# Tuning a minibinder against a DUF1707 domain-containing protein

The target was a DUF1707 domain-containing protein from a Micromonosporaceae bacterium. Its binding site consisted of strands and loops bearing lysines, arginines and a cluster of aromatic side chains.

Target sequence: MTSELAPRDHRISDAERGRAVEQLRGAIGVGRLTLEEFEQRIGSIYRAHTRADLEPLVADVVPSYARDVAELRVNSGSVKRVGRWAPPRRLVVNVGSGSVKLDLTQALLAHPELEVDLTLRSGSVKIVLPPGATADVDDVDDVEVRSGEVKSRAPSIPEPASFHVRVAGSVRSGSVKLRYQRRFWRWRW

Starting design, a helical minibinder of 85 residues: MGELARLLIDFIDNNVSDDYEEMKELYRALFENAEDHEELFAAAAQFFIDIADILSPEAEEAFDELIAKMNEYAEEYEREKRRNQ

In silico complex, binder last:
């Protein structure tokens, strides 16, 4: 029994191997992995064929702050996640009233995809995407918009080497916007 | 330099809600009183950051066009500065 989930038996891509190598490189930088251990694991990564083969090679060096699931609850006001934060695989976002900004451009992207499960009663949610990222806001049957706008400026089809964001859930009133970073002169936002 | 300030002020007048009139007055004054290009660009950058989340959907395209146009001017300024070294 190699995996409990069918997707873990799928053949891995070169992009998945590259991400695993980068995770090991990060672990050397913070002292969680020696150079000798790195070299041994690199050989194993190149021999891996499925996610079940690959996952154990990096499981102990994935940053502890890169959780599987996290929740962000905003009753009112504004909340920002910017800079070198570590998005989970799945972020559950509940907004009663107010605004949320998730800036992914400098984030520590431990997972190839961010799932955002959104409940927005009133206000706005903005997601700033890293260059080349793709985002899907209408691919899931459960996205429900009663009064407001859900818009993404990014291509919706995932690319193998690129970060992907999938948004699902409901918006009662307000807006959800996914866009790339804006730049002017020396400034980005 | 007067042309750049006017471009920014025109955007304020046409695209930013009067609900934010105090902010609009502040930035009109900053743009009108800027003494050089770097001061104007710094004021413009702060303005763009402040309004990015309050613009109506109809103003978003105009906002991106303004940023693109201002970037053209900033690139020319930097090119001229390097040439005069």
């Amino acid at each position: 029994m190699t995996s409990e989930l069918a997707p873990r038996d799928h053949r891995i891509s070169d992009a998945e191997r590259g991400r695993a190598v980068e995770q090991l490189r990060g672990a050397i930088g913070v002292g969680r992995l020696t150079l000798e251990e790195f070299e041994q694991r690199i050989g194993s990564i190149y021999r891996a064929h499925t996610r079940a083969d690959l996952e154990p090679l990096v499981a102990d060096v994935v940053p502890s702050y890169a959780r599987d699931v996290a929740e962000l609850r905003v009753n009112s006001g504004s909340v920002k996640r910017v800079g070198r934060w570590a998005p989970p695989r799945r972020l559950v976002v509940n907004v009663g009233s107010g605004s949320v900004k998730l800036d992914l451009t400098q984030a520590l992207l431990a997972h190839p995809e961010l799932e955002v499960d959104l409940t927005l009663r009133s206000g706005s949610v903005k997601i700033v995407l890293p260059p080349g990222a793709t985002a899907d806001v209408d691919d899931v049957d459960d996205v429900e918009v009663r009064s407001g706008e859900v818009k993404s400026r990014a291509p919706s089809i995932p690319e193998p080497a690129s970060f992907h964001v999938r948004v699902a859930g409901s918006v009662r009133s307000g807006s959800v916007k996914l866009r790339y970073q804006r730049r002017f002169w020396r400034w980005r936002w | 330099m007067g042309e750049l300030a006017r471009l920014l002020i025109d955007f304020i007048d046409n695209n930013v809600s009067d609900d934010y009139e105090e902010m609009k007055e502040l930035y009109r004054a900053l743009f009108e009183n800027a003494e050089d290009h770097e001061e104007l660009f710094a004021a413009a950058a702060q303005f763009f950051i402040d309004i990015a989340d309050i613009l109506s959907p109809e103003a978003e395209e105009a906002f991106d066009e303004l940023i693109a146009k201002m970037n053209e001017y900033a690139e020319e300024y930097e090119r001229e500065k390097r040439r005069n070294q």

All structures and changes in binding described here were predicted, not measured. A script chose the substitutions, and each mutant was built on and compared with the best design so far.

## D64N

The predicted effect of D64N was that binding stayed about the same, so it was not kept. The binder's Asp64, in helix 4, had formed salt bridges with the target's Arg153 and Arg182, whereas asparagine only grazed Arg182. The binder's Ala52 also lost a backbone hydrogen bond to target Lys126. However, the binder's Glu60 picked up Arg153, which may have compensated.

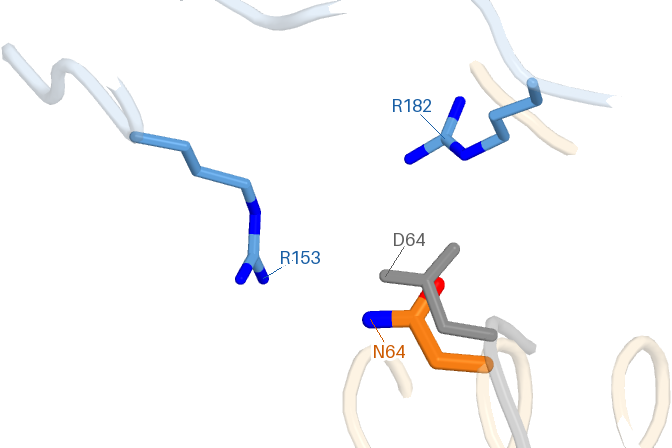
D64N, with the old side chain in gray, the new one in orange and target Arg153 and Arg182 in blue. Dashes in these pictures mark polar contacts in a single prediction; only those that persist from model to model count as bonds in the text.

## A42L, F48Y and E75Y

Together, A42L, F48Y and E75Y were predicted to weaken binding greatly. The binder's Ala42 and Glu75 had hardly reached the target, but Phe48, in helix 3, had rested against the target's Phe184 and Trp189. A tyrosine hydroxyl may fit poorly there, though the mutant could not be placed reliably and no single substitution can be blamed.

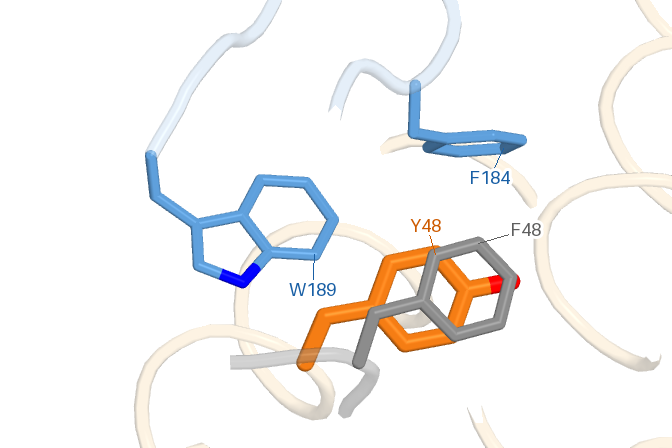
F48Y beside target Phe184 and Trp189.

## F41I

The binder bearing F41I was expected to engage the target far less tightly than the best design so far. Its Phe41, in helix 3, had lain against the target's Phe184 and Trp185. No trustworthy complex emerged for the mutant. Isoleucine is also hydrophobic, so the loss suggests that the broad, flat ring mattered.

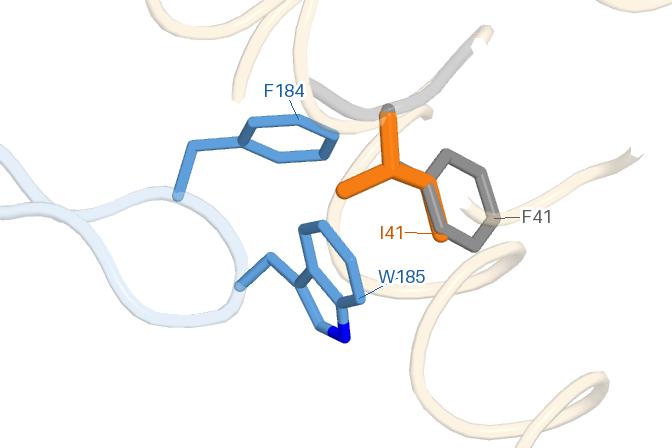
F41I laid onto the earlier design's pose, with target Phe184 and Trp185.

## I67Y

For I67Y, the predicted call was reduced binding. The binder's Ile67, in helix 4, had nestled against target Trp189. Tyrosine may have been too bulky for that space, but the mutant's placement was too uncertain to tell.

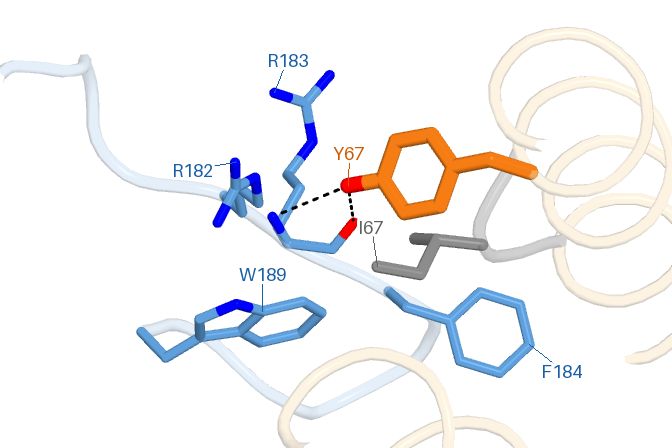
I67Y among target Arg182, Arg183, Phe184 and Trp189.

## P57R

Engineered into the best design so far, P57R roughly preserved predicted binding and was not adopted. The binder's Pro57, in helix 4, had brushed target Glu149, and arginine merely brushed target Lys151. Neither made a substantial contact, which probably explains the indifference.

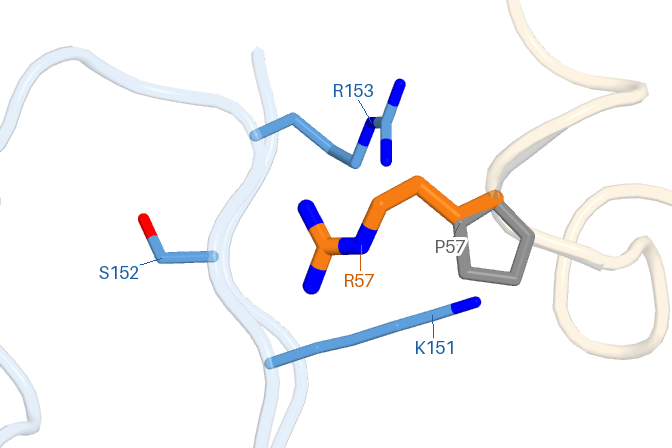
P57R with the old binder laid onto the new pose, near target Lys151, Ser152 and Arg153.

## L7F, N15Y and A45P

The predicted effect of L7F, N15Y and A45P was much weaker binding, with no dependable bound structure. The binder's Leu7 and Asn15, in helix 1, had lacked steady target contacts, while Ala45, in helix 3, had touched target Phe184 and Trp187. Proline could have distorted that helix, although the other substitutions might also have disturbed the fold.

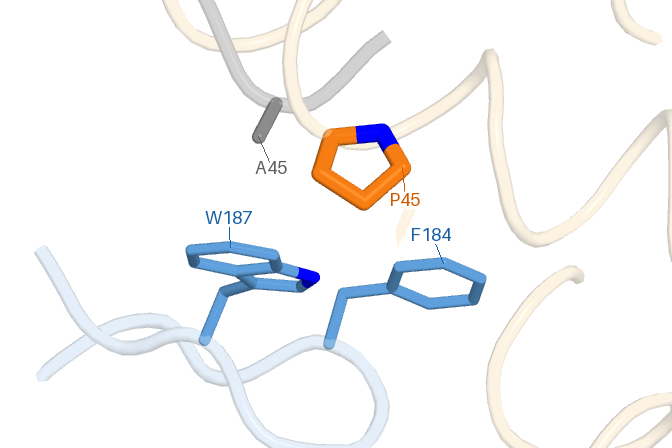
A45P beside target Phe184 and Trp187.

## H37P, A44G and A52M

The combination of H37P, A44G and A52M was predicted to weaken binding. All lay in the binder's helix 3, where His37 had made no lasting target contact, Ala44 had met target Phe184, and Ala52 had formed its backbone hydrogen bond to target Lys126. The mutant's contacts were unresolved. Proline and glycine both tend to destabilize helices, which is one possible explanation.

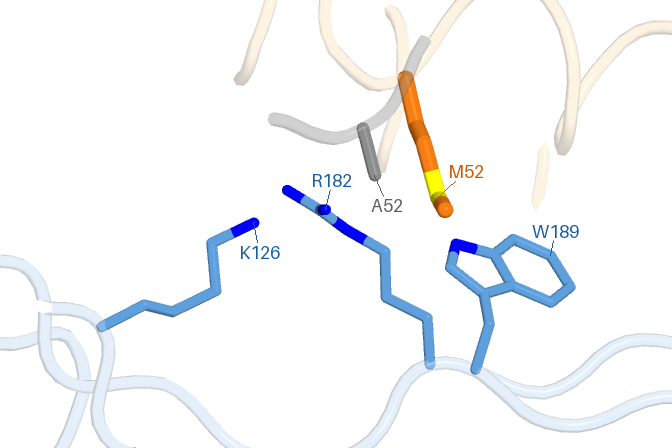
A52M near target Lys126, Arg182 and Trp189.

## A45G

The binder bearing A45G was expected to engage the target more tightly, and it replaced the starting design as the best design so far. Alanine had pressed against target Phe184 and Trp187, while glycine only skimmed them, and the bond from binder Ala52 to target Lys126 disappeared. These losses do not explain the gain. Perhaps removing the methyl group gave the target's rings room to settle.

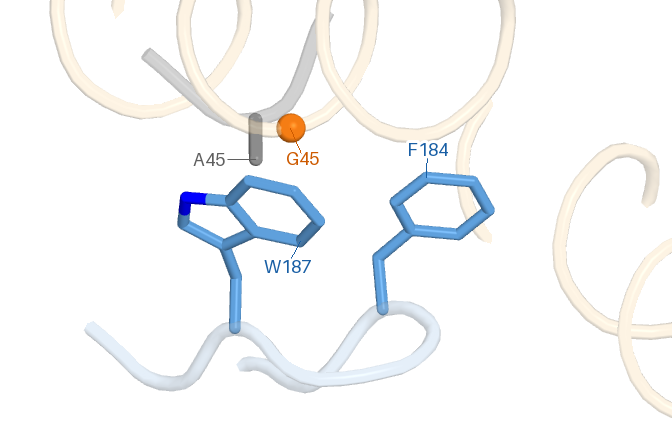
A45G beside target Phe184 and Trp187.

## I49V, I67M and N71I

With I49V, I67M and N71I, the predicted call was sharply reduced binding. The binder's Ile49 had contacted target Trp187 and Trp189, and its Ile67 had contacted Arg182 and Trp189. Its Asn71 had touched target Phe184 and hydrogen-bonded to the backbone of Arg183 and Trp185. An isoleucine side chain cannot make those bonds, but with three simultaneous changes and no credible complex, the cause remained open.

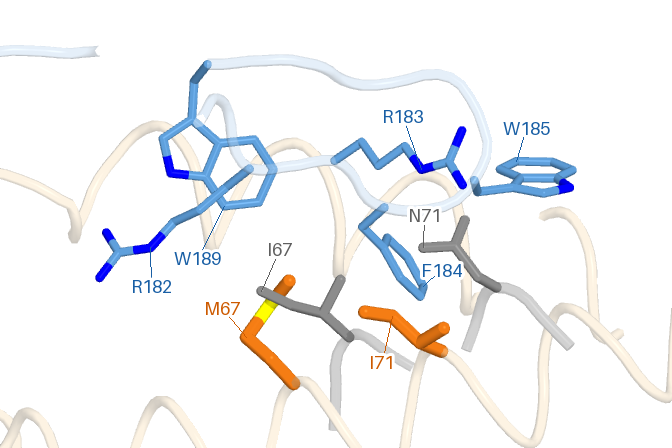
I67M and N71I with target Arg182, Arg183, Phe184, Trp185 and Trp189.

## A44P

Introduced into the best design so far, A44P loosened predicted binding. Proline touched target Phe184 as alanine had, but the binder's Asn71 and Glu78 lost their hydrogen bonds to target Trp185. A strained helix 3 may have shifted the neighboring helix, at a cost that apparently outweighed separating the like charges of binder Lys81 and target Arg186.

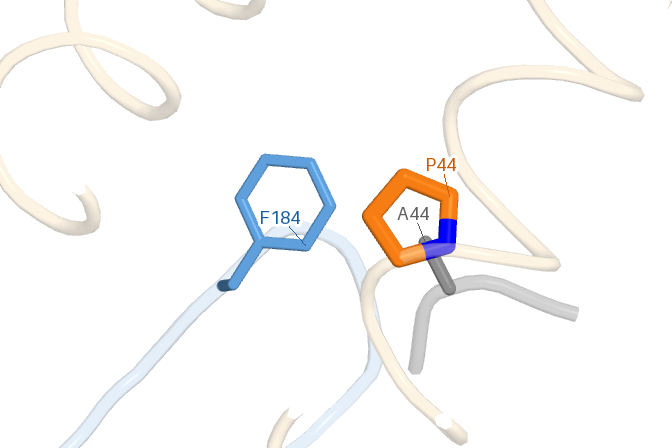
A44P beside target Phe184.

## A52D

The predicted effect of A52D was stronger binding, and it was carried forward alongside A45G. At the end of the binder's helix 3, Ala52 had made only glancing contact with target Lys126 and Trp189. Aspartate formed salt bridges with the target's Lys126, Arg179 and Arg182, and both leaned on and hydrogen-bonded to Trp189. A short acidic side chain appeared well matched to this positively charged pocket.

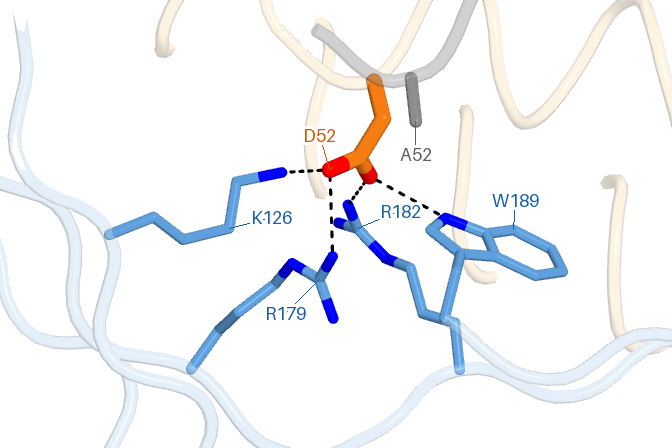
A52D among target Lys126, Arg179, Arg182 and Trp189.

## G45P

G45P was predicted to weaken binding. Proline restored close contact with target Phe184 and Trp187, and the binder's Leu55 and Pro57 gained contacts around target Lys177. However, the binder's Glu38, Phe41 and Ile49 lost their packing against target Trp185, Phe184 and Trp187, respectively. Since glycine outperformed both alanine and proline, bulk here may hold the target's rings away from other partners.

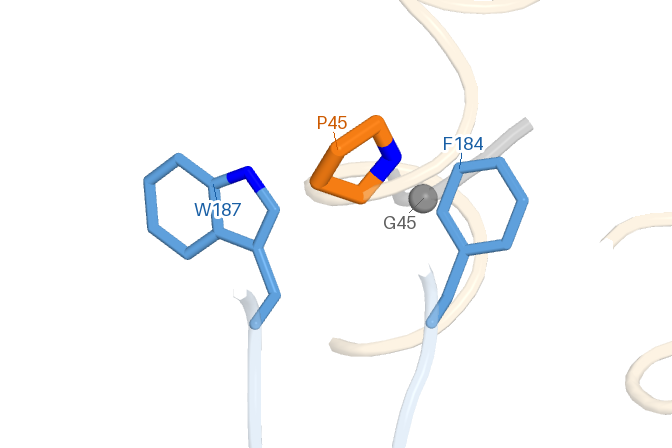
G45P beside target Phe184 and Trp187.

## E32R, P57E and E61D

The binder bearing E32R, P57E and E61D was expected to engage the target more tightly, and all three were kept. Where proline had scarcely touched, the binder's Glu57 lay against target Lys151 and formed salt bridges with Arg153 and Lys177. Its Asp61 turned a faint contact with Arg153 into a salt bridge, while its Asp64 lost that partner. Binder position 32, in helix 2, had no steady target contact before or after. The new charge pairs plausibly helped, but no substitution was tested alone.

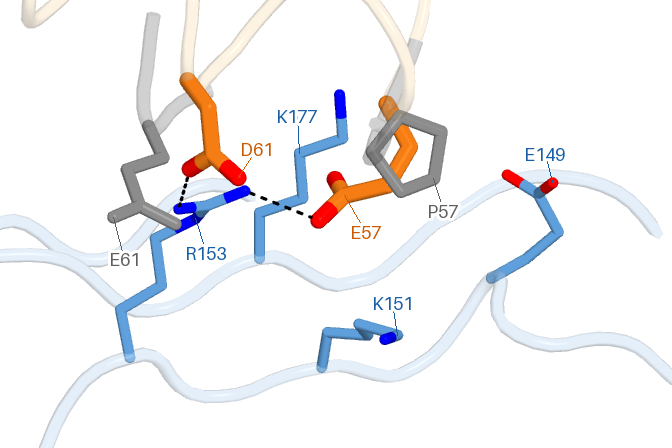
P57E and E61D near target Glu149, Lys151, Arg153 and Lys177.

## D52G

For D52G, the predicted call was greatly reduced binding. Glycine gave up the aspartate's interactions with target Lys126, Arg179, Arg182 and Trp189, and only grazed Lys177. The binder's Glu60 also lost its salt bridge to Lys177. This supported the idea that the carboxylate served as an anchor, though glycine's flexibility may have added to the loss.

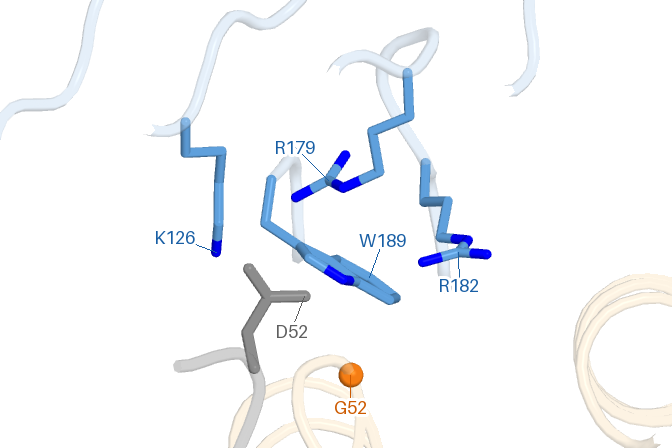
D52G among target Lys126, Arg179, Arg182 and Trp189.

## L55Y

Built into the best design so far, L55Y loosened predicted binding. The binder's Leu55, in the loop between helices 3 and 4, had lightly touched target Lys177, whereas tyrosine hydrogen-bonded to target Arg182. The binder's Glu60 gained contact with target Arg153, but its Glu57 lost both Lys151 and Arg153. The new hydrogen bond seemingly came at the expense of more useful interactions.

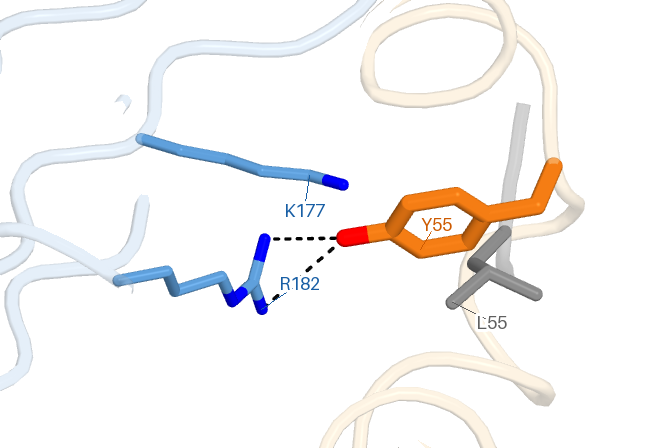
L55Y near target Lys177 and Arg182.

## The final design

The overall best design carried E32R, A45G, A52D, P57E and E61D. It was predicted to bind far better than the starting design, with a confidently modelled interface.

Final sequence: MGELARLLIDFIDNNVSDDYEEMKELYRALFRNAEDHEELFAAAGQFFIDIDDILSEEAEDAFDELIAKMNEYAEEYEREKRRNQ

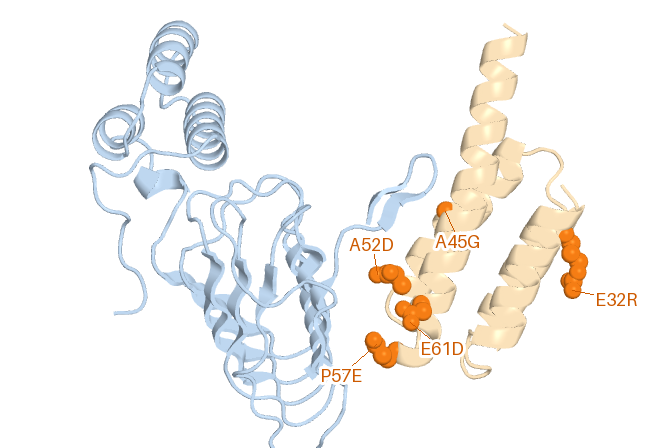
The final complex, with the target in pale blue, the binder in pale orange and side chains that differ from the start as orange spheres.

## What this target wants from a binder

The predictions favored a hydrophobic face against the target's Phe184, Trp185, Trp187 and Trp189. On the binder, that meant phenylalanine at 41, isoleucine at 67 and the space left by glycine at 45. The binder's Phe48, Ile49 and backbone-binding Asn71 also belonged to this face, though they were changed only in combinations.

For the target's lysines and arginines, the predictions favored well-placed acids: most clearly the binder's Asp52, with Glu57 and Asp61 supported as part of a group. Not every salt bridge was essential, as the near-neutral D64N suggested.

The predictions argued against proline at binder positions 44 and 45, tyrosine at 55 and 67, and removing the ring at 41 or the carboxylate at 52.